The target is TrmO, or tRNA (N6-threonylcarbamoyladenosine(37)-N6)-methyltransferase, from a bacterium of the Terrabacteria group; the sequence may cover just one domain. The binding site is built mostly from loops, with some strand and a little helix.

Target sequence: MDILMKPIGYIQSPFKEKKHIPKQATISEGISASIQLLNEYEVGIEDIHEGSYGIILFYFHESEGYSLKTISHKTGKMRGIFSTRSPNRPNGIGFSIVKFTKIHGTTIEFQGVDMIDGTPVLDIKPYDEELNPKI

Starting design, a 93-residue helical minibinder: GKPPHTFQDFLEELLEIARQILVVKEALDEEDSQVLEYKIANLFQEFAQVLKRFVQKFGKKATKKLIKYFRKNLSPDDAEFMANVVESLAAQQ

In silico complex, binder last:
Amino acid sequence: MDILMKPIGYIQSPFKEKKHIPKQATISEGISASIQLLNEYEVGIEDIHEGSYGIILFYFHESEGYSLKTISHKTGKMRGIFSTRSPNRPNGIGFSIVKFTKIHGTTIEFQGVDMIDGTPVLDIKPYDEELNPKI
Amino acid sequence: GKPPHTFQDFLEELLEIARQILVVKEALDEEDSQVLEYKIANLFQEFAQVLKRFVQKFGKKATKKLIKYFRKNLSPDDAEFMANVVESLAAQQ
């Protein structure tokens, strides 16, 4: 059985994907971006508060194909894909924790962007540190 | 039309890509970044493509010379990391 997911919106980000990602993409934390939500989902964000943290679930739309093993950037050795965050993974799902800074209409502005411009957003969840497992 | 790649041209190209990998690797060691995960995955793919052509032209034993070249031009830790990368990619053949 196949699953069909539809974007709820798209990322507007200063990280413009080309064949070439700039070497300086190692860059600053707190970079601002926005989610442009499709109109039909606007009521779903009405209780998101400015200053709160959220989880953005998104699709790695510029990744082509996947591997079940990939090179670890820590060791240079092969590692199973589910022990990595590589975009070349089954179903291409990524996540980022961000800080929402402004919500107006269908636009959610946030800091901590870690996504390429045009990235399809699949879901938004609240982030609550108290729900994390104790380590 | 590009000029044909010599043995030295391959070594220099592979070293340049290796240096780019190492810059991104160092940043990823310090912080989680989905953009950098895209970048390093693309760099590994580019390295693998050039390495494949290198091995096709000069044989698999030439990877030992490539690793020696990395040891001359990179720090010991970086050269060891890149040697692991070369061995991992060669084992996928």

The binder's helix 2 runs past the target's Phe58, Phe60, Arg85 and Asp114, while helices 1 and 4 meet the stretch from Ile71 to Met78. Each candidate adds mutations to the best design so far, the incumbent, and is compared with it. All structures and outcomes are computed, and none has been confirmed by experiment.

## Candidate 1: F44L and V85E

The binder's Phe44 (helix 2) and Val85 (helix 4) both pack on the target's Ile71, and Val85 also makes a backbone hydrogen bond with Gly76. With F44L and V85E, predicted affinity is far lower than the incumbent's. No reliable bound structure emerges. Shrinking one hydrophobic partner of Ile71 and charging the other probably spoils this patch, though either could be responsible.

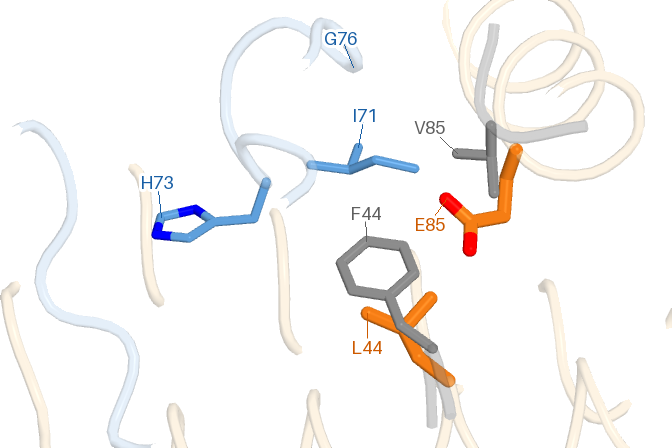
V85E and F44L near the target's Ile71, His73 and Gly76, with old side chains gray, new ones orange and target residues blue. Only one of the repeated predictions is pictured each time, with dashes for its possible hydrogen bonds; only those that persist from model to model count as bonds in the text.

## Candidate 2: K25W

Lys25, in binder helix 1, lies against the target's His73 and Lys74. With K25W, the binder is predicted to hold the target less firmly. Tryptophan hydrogen-bonds to the His73 backbone but gives up the packing on both residues. Lysine's long, flexible chain may simply follow this loop better.

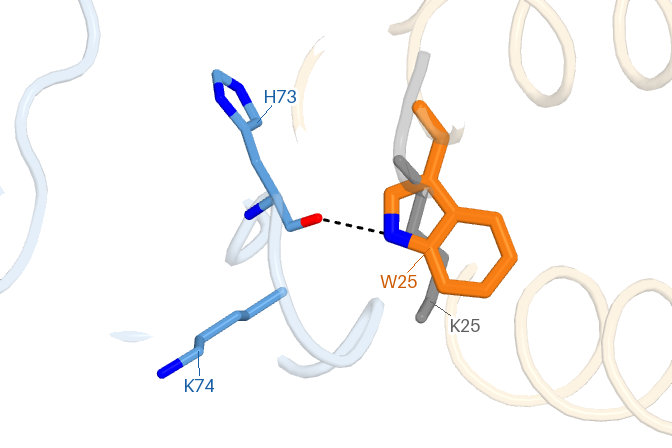
K25W beside the target's His73 and Lys74.

## Candidate 3: L28K and S88W

The binder's Leu28 (helix 1) rests on the target's His73, and its Ser88 (helix 4) hydrogen-bonds to the Gly76 backbone and touches Met78. Computed against the incumbent, L28K with S88W is strongly negative for binding. The binder cannot be placed with confidence. Tryptophan may be too large for the serine's position, but the new charge beside His73 could also contribute.

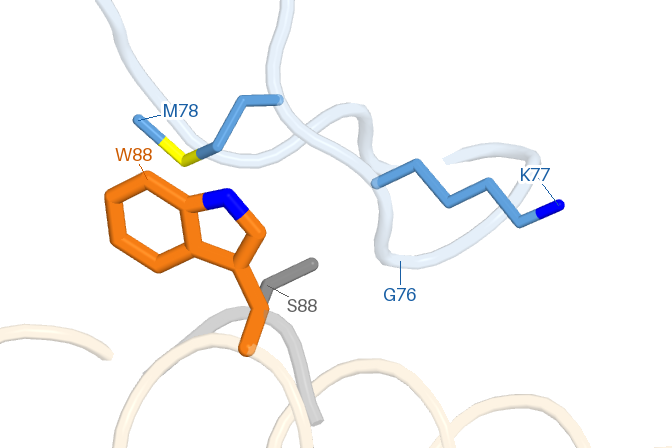
S88W near the target's Gly76, Lys77 and Met78.

## Candidate 4: E37F

Glu37, in binder helix 2, hydrogen-bonds to the target's His73 and packs on Arg85. The predicted outcome of E37F for target engagement is a loss. Phenylalanine keeps the Arg85 contact but cannot make the hydrogen bond. A carboxylate likely suits the space between a histidine and an arginine better than a nonpolar ring does.

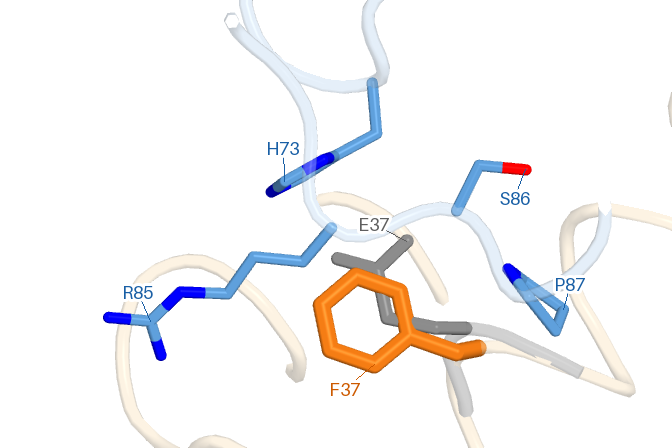
E37F with the target's His73, Arg85 and Pro87.

## Candidate 5: E31K and K39W

The binder's loop residue Glu31 only grazes the target's Thr26 and Ile27, while Lys39 in helix 2 packs on Ile21 and hydrogen-bonds to its backbone. The E31K, K39W variant's predicted affinity is higher, and it becomes the incumbent. Trp39 spreads across the target's Phe15, Lys18 and His20 through Pro22, hydrogen-bonding to that loop's backbone, while Lys31 just brushes Ser28 and Glu29. The broader packing or the charge reversal near an acidic residue could each help, and this candidate cannot separate them.

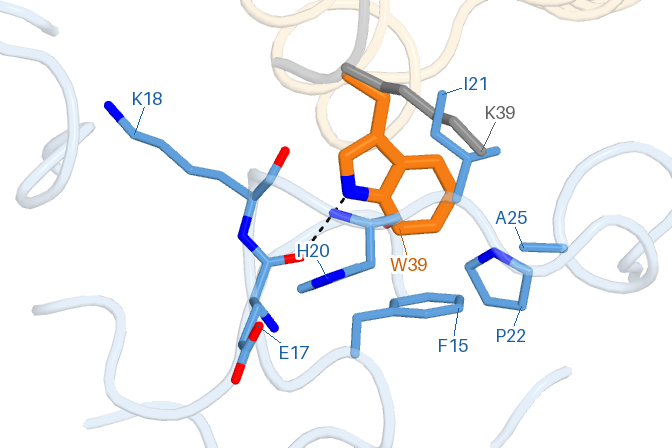
K39W by the target's Phe15, Lys18, His20, Ile21 and Pro22.

## Candidate 6: L28R

The binder's Leu28 offers the target's His73 a hydrophobic surface. With L28R, the modelled binder holds the target less firmly. Arginine still packs on His73 and adds a hydrogen bond to it, but the binder's Glu37 loses its own. The new bond may merely displace a useful one, while bringing positive charge near the target's Arg85.

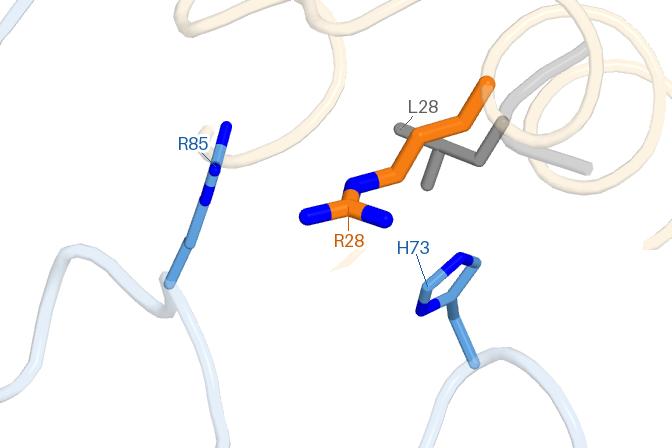
L28R near the target's His73 and Arg85.

## Candidate 7: Q34M and V85H

Gln34, early in binder helix 2, packs on the target's Phe58, Phe60 and Asp114, and its backbone hydrogen-bonds to Asp114. The binder's Val85 sits on Ile71 and Gly76. The computed effect of Q34M with V85H is strongly negative for binding. Met34 preserves the glutamine's contacts. His85 keeps the backbone bond to Gly76 but stops packing on it, and the binder's Ser88 and Leu89 lose their holds on Gly76 and Ile71, respectively. This points toward histidine disturbing helix 4, without proving it.

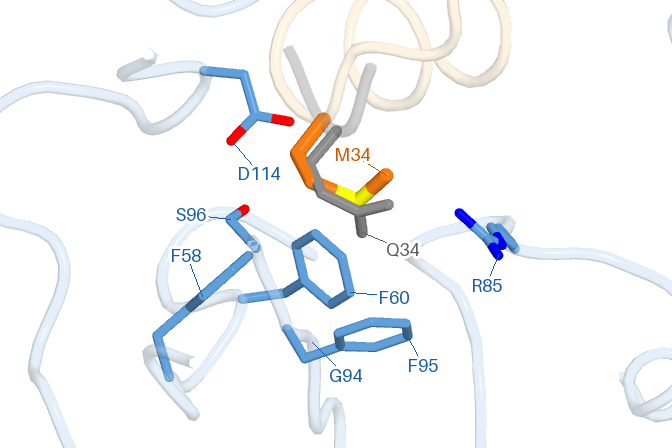
Q34M among the target's Phe58, Phe60 and Asp114.

## Candidate 8: I40T and A41S

In binder helix 2, Ile40 lightly touches the target's His73, and Ala41 lies near Pro87 and grazes Asn88. For engagement of the target, I40T with A41S is a predicted loss. Thr40 stays marginal, while Ser41 packs on Pro87 and hydrogen-bonds to Asn88. The bond from the binder's Glu37 to His73 disappears, so the new hydroxyls may cost more than they return.

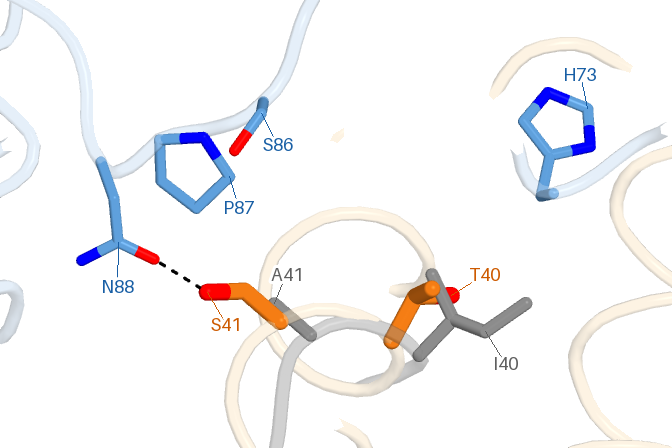
A41S and I40T near the target's His73, Pro87 and Asn88.

## Candidate 9: W39K

The binder's Trp39 covers the target's loop around His20 and Ile21, and W39K restores the original lysine while keeping Lys31. Predicted affinity is about the same, so the incumbent keeps Trp39. Lysine packs only on Ile21, yet losing the wider contact costs little. The earlier gain therefore cannot be assigned to tryptophan alone, and Lys31 may matter more than its faint contacts suggest.

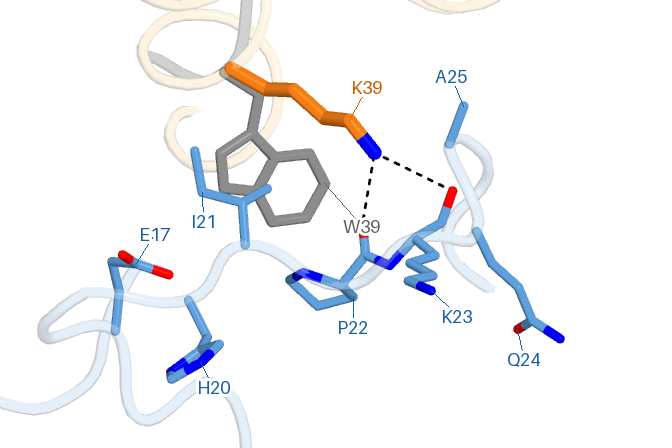
W39K beside the target's His20, Ile21 and Pro22.

## Candidate 10: Q34N

The binder's Gln34 packs against the target's Phe58, Phe60 and Asp114, hydrogen-bonding only through its backbone. With Q34N, the binder is predicted to hold the target far more firmly, and this candidate becomes the incumbent. Asparagine keeps those contacts and adds side-chain hydrogen bonds to Asp114 and the Phe95 backbone. Being one methylene shorter probably puts the amide just where these partners can reach it.

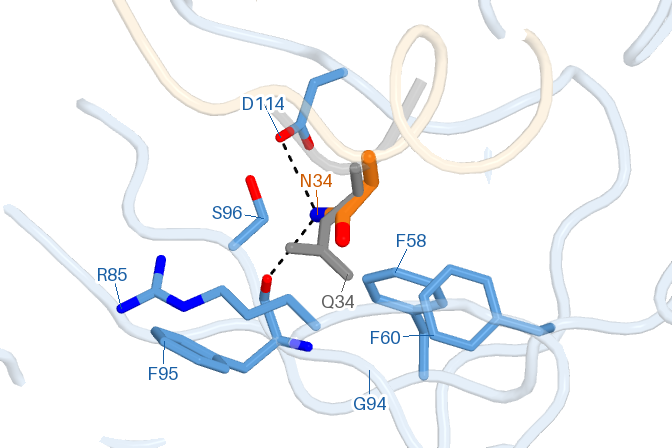
Q34N among the target's Phe58, Phe60, Phe95 and Asp114.

## Candidate 11: K25I and S88Y

The binder's Lys25 spans the target's His73 and Lys74, and its Ser88 touches Met78 and bonds to the Gly76 backbone. Computed against the incumbent, K25I with S88Y is strongly negative for binding. Ile25 reaches only His73. Tyr88 packs on Ile71 and Met78, but the bonds to Gly76 from both this position and the binder's Val85 are gone. A large ring may pry helix 4 from the strand, although the shorter residue at 25 could share the blame.

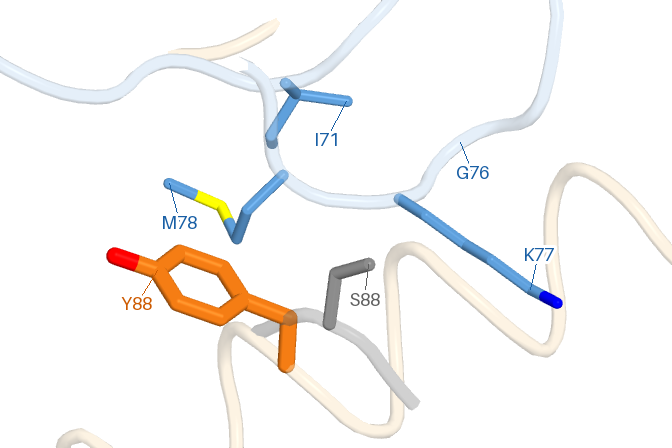
S88Y near the target's Ile71, Gly76 and Met78.

## Candidate 12: K25M and E37Y

The binder's Lys25 and Glu37 both meet the target's His73, with Lys25 also touching Lys74 and Glu37 touching Arg85. The predicted outcome of K25M with E37Y is a loss of engagement. Met25 misses Lys74, and Tyr37 packs on His73 and Arg85 without a hydrogen bond. Both losses echo the single mutations at these positions, so each may contribute.

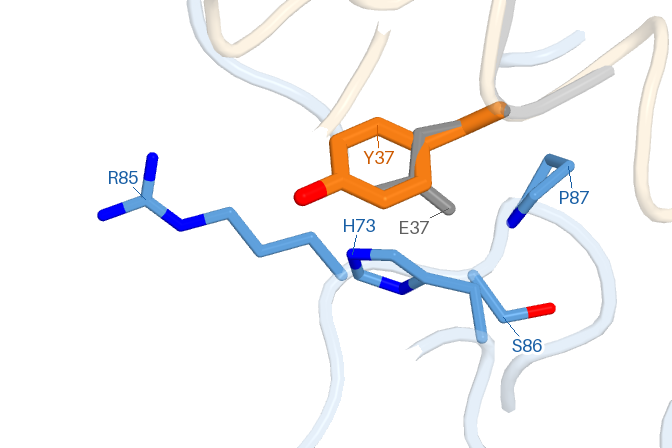
E37Y with the target's His73 and Arg85.

## Candidate 13: Q20G

Gln20, in binder helix 1, has no lasting contact with the target. The Q20G variant's predicted affinity is about the same, and the incumbent stays. Glycine makes no contact either, which likely explains the indifference, though it generally makes helices less stable.

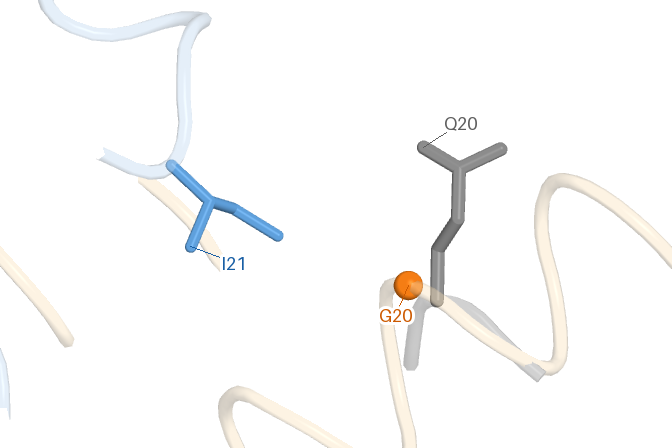
Q20G with the target's Ile21.

## Candidate 14: F81I and N84S

In binder helix 4, Phe81 covers the target's His73 through Gly76, while Asn84 hydrogen-bonds to the Thr75 backbone and packs on Gly76 and Lys77. With F81I and N84S, the binder is expected to hold the target less firmly. Ile81 touches only Thr75, Ser84 touches only Gly76, and the binder's Glu37 loses its His73 bond. The smaller pair seems to leave this turn poorly covered.

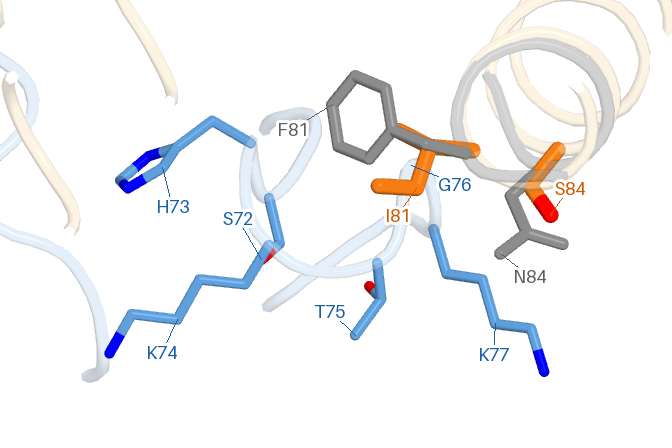
F81I and N84S along the target's His73 through Lys77.

## Candidate 15: V23T

Val23, in binder helix 1, makes no consistent target contact. The computed effect of V23T is essentially flat for binding, and it is not carried forward. Threonine has a similar shape and also stays clear of the target. The binder's Trp39 slips off Lys19 and His20 with no evident penalty.

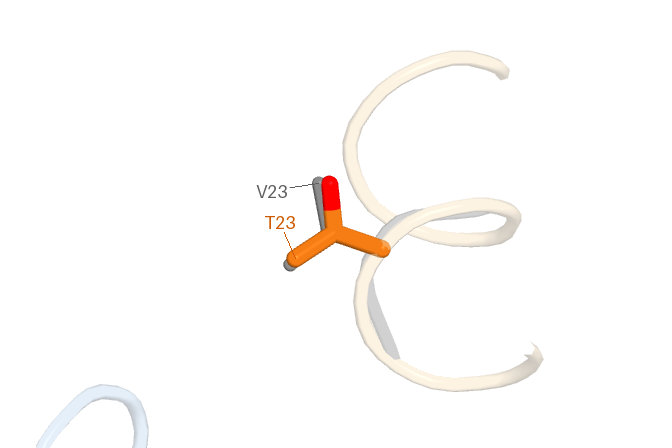
V23T, with no target residue close enough to be drawn.

## Candidate 16: L36M and Y38V

In binder helix 2, Leu36 skims the target's Ile21, Ala25 and Thr26. Tyr38 packs on Lys18, Phe60, Glu62, Ser63, Pro87 and Ile116, and hydrogen-bonds to the backbone of His61 and Glu62. For target engagement, L36M with Y38V brings no real predicted change, and the incumbent stands. Val38 retains only Phe60, Pro87 and Ile116, while Met36 gains Ile27. Either the hydrophobic contacts are what matter at 38, or methionine makes up for the loss.

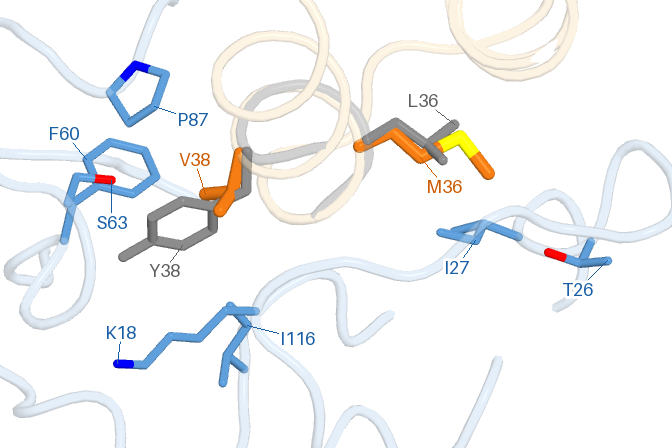
Y38V and L36M near the target's Ile27, Phe60, Pro87 and Ile116.

## Candidate 17: S33K

Ser33, in the binder loop before helix 2, makes only glancing contact with the target's Asp114. With S33K, predicted affinity is about the same, so the serine stays. Lysine packs on Asp114 without forming a salt bridge, and the binder's Asp32 loses its salt bridge to Arg85. Small gains and losses may cancel here.

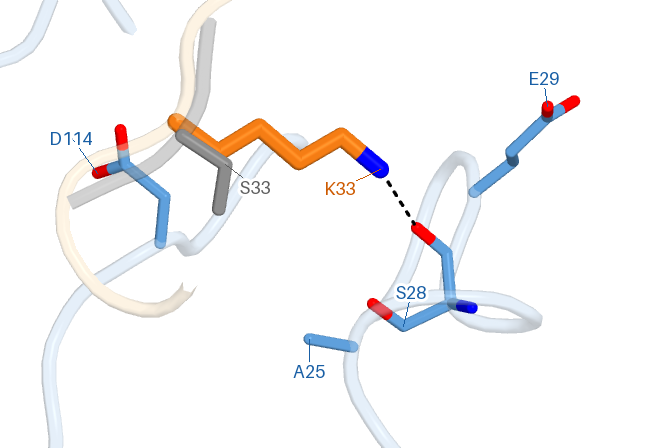
S33K near the target's Glu29 and Asp114.

## Candidate 18: N34Y and V35I

The binder's Asn34 packs on the target's Phe58 and Phe60 and hydrogen-bonds to Phe95 and Asp114. Its neighbor Val35 packs on Phe15, Asp114 and Met115, with a backbone bond to Asp114. With N34Y and V35I, the modelled binder holds the target far less firmly. Both new residues touch more of the target, and Tyr34 even hydrogen-bonds to Arg85. However, Asp114 loses its bonds to side chain 34 and backbone 35, and the binder's Ala41 leaves Pro87. The extra bulk probably shifts helix 2.

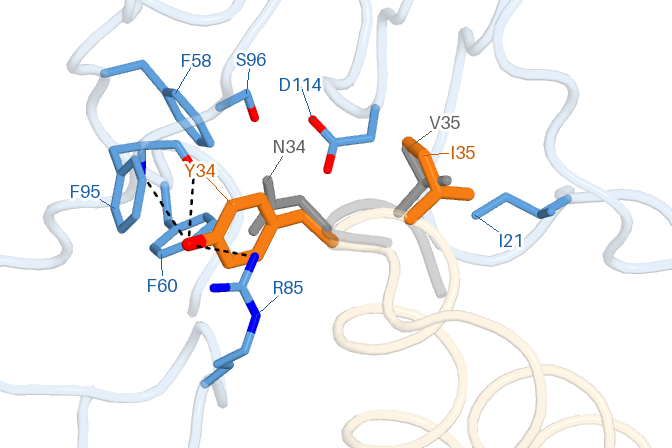
N34Y and V35I near the target's Phe58, Phe60, Arg85 and Asp114.

## Candidate 19: E37K and F81E

The binder's Glu37 bonds to the target's His73 and touches Arg85, and its Phe81 lies across His73 through Gly76. Computed against the incumbent, E37K with F81E is strongly negative for binding. Lys37 loses the hydrogen bond and sets a positive charge against Arg85, while Glu81 touches only Thr75. Charge repulsion and lost aromatic packing are both plausible causes.

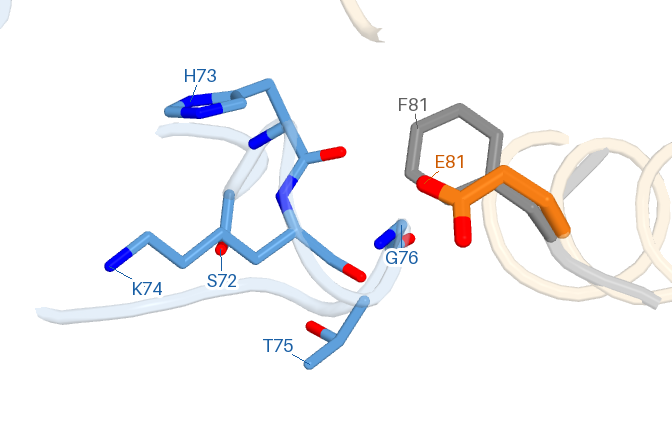
F81E beside the target's His73 through Gly76.

## What this target wants from a binder

The best design is candidate 10, which carries E31K, Q34N and K39W and is predicted to bind far better than the start, with a confidently modelled interface.

Final sequence: GKPPHTFQDFLEELLEIARQILVVKEALDEKDSNVLEYWIANLFQEFAQVLKRFVQKFGKKATKKLIKYFRKNLSPDDAEFMANVVESLAAQQ

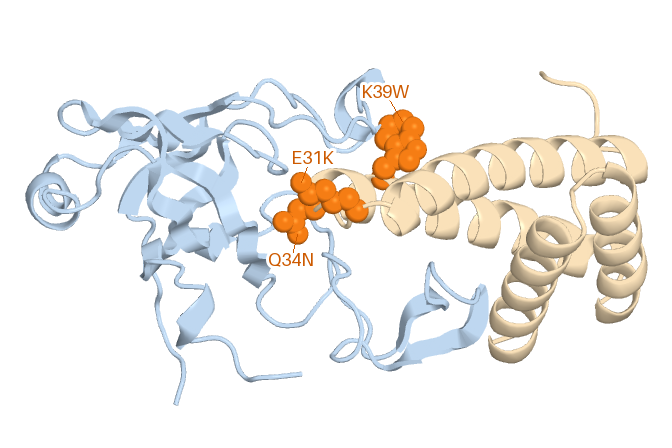
The final complex, with the target pale blue, the binder pale orange and side chains that differ from the start as orange spheres.

Most clearly, the predictions favor a short amide at binder position 34, where asparagine bonds to the target's Asp114 and Phe95 backbone. Beside it, Val35 supplies hydrophobic packing and a backbone bond to Asp114.

Around the target's His73, they favor the binder's long Lys25, hydrophobic Leu28 and acidic Glu37. Every candidate that loses the bond between Glu37 and His73 is predicted to bind worse. Along the target's Ile71 to Met78, they favor aromatic residues at binder positions 44 and 81, an amide at 84, a compact hydrophobe at 85 and a small hydroxyl at 88, though all of this evidence comes from paired mutations.

The computed outcomes are more tolerant at binder positions 20, 23, 33 and 39, and of changing 36 and 38 together. Lys31 may help, for reasons its contacts leave unclear. The predictions argue against bulky rings at 25, 37 and 88, added bulk across 34 and 35, charged or polar residues at 85, and positive charge at 28 or 37. Extra contacts do not appear to pay when they displace well-placed hydrogen bonds.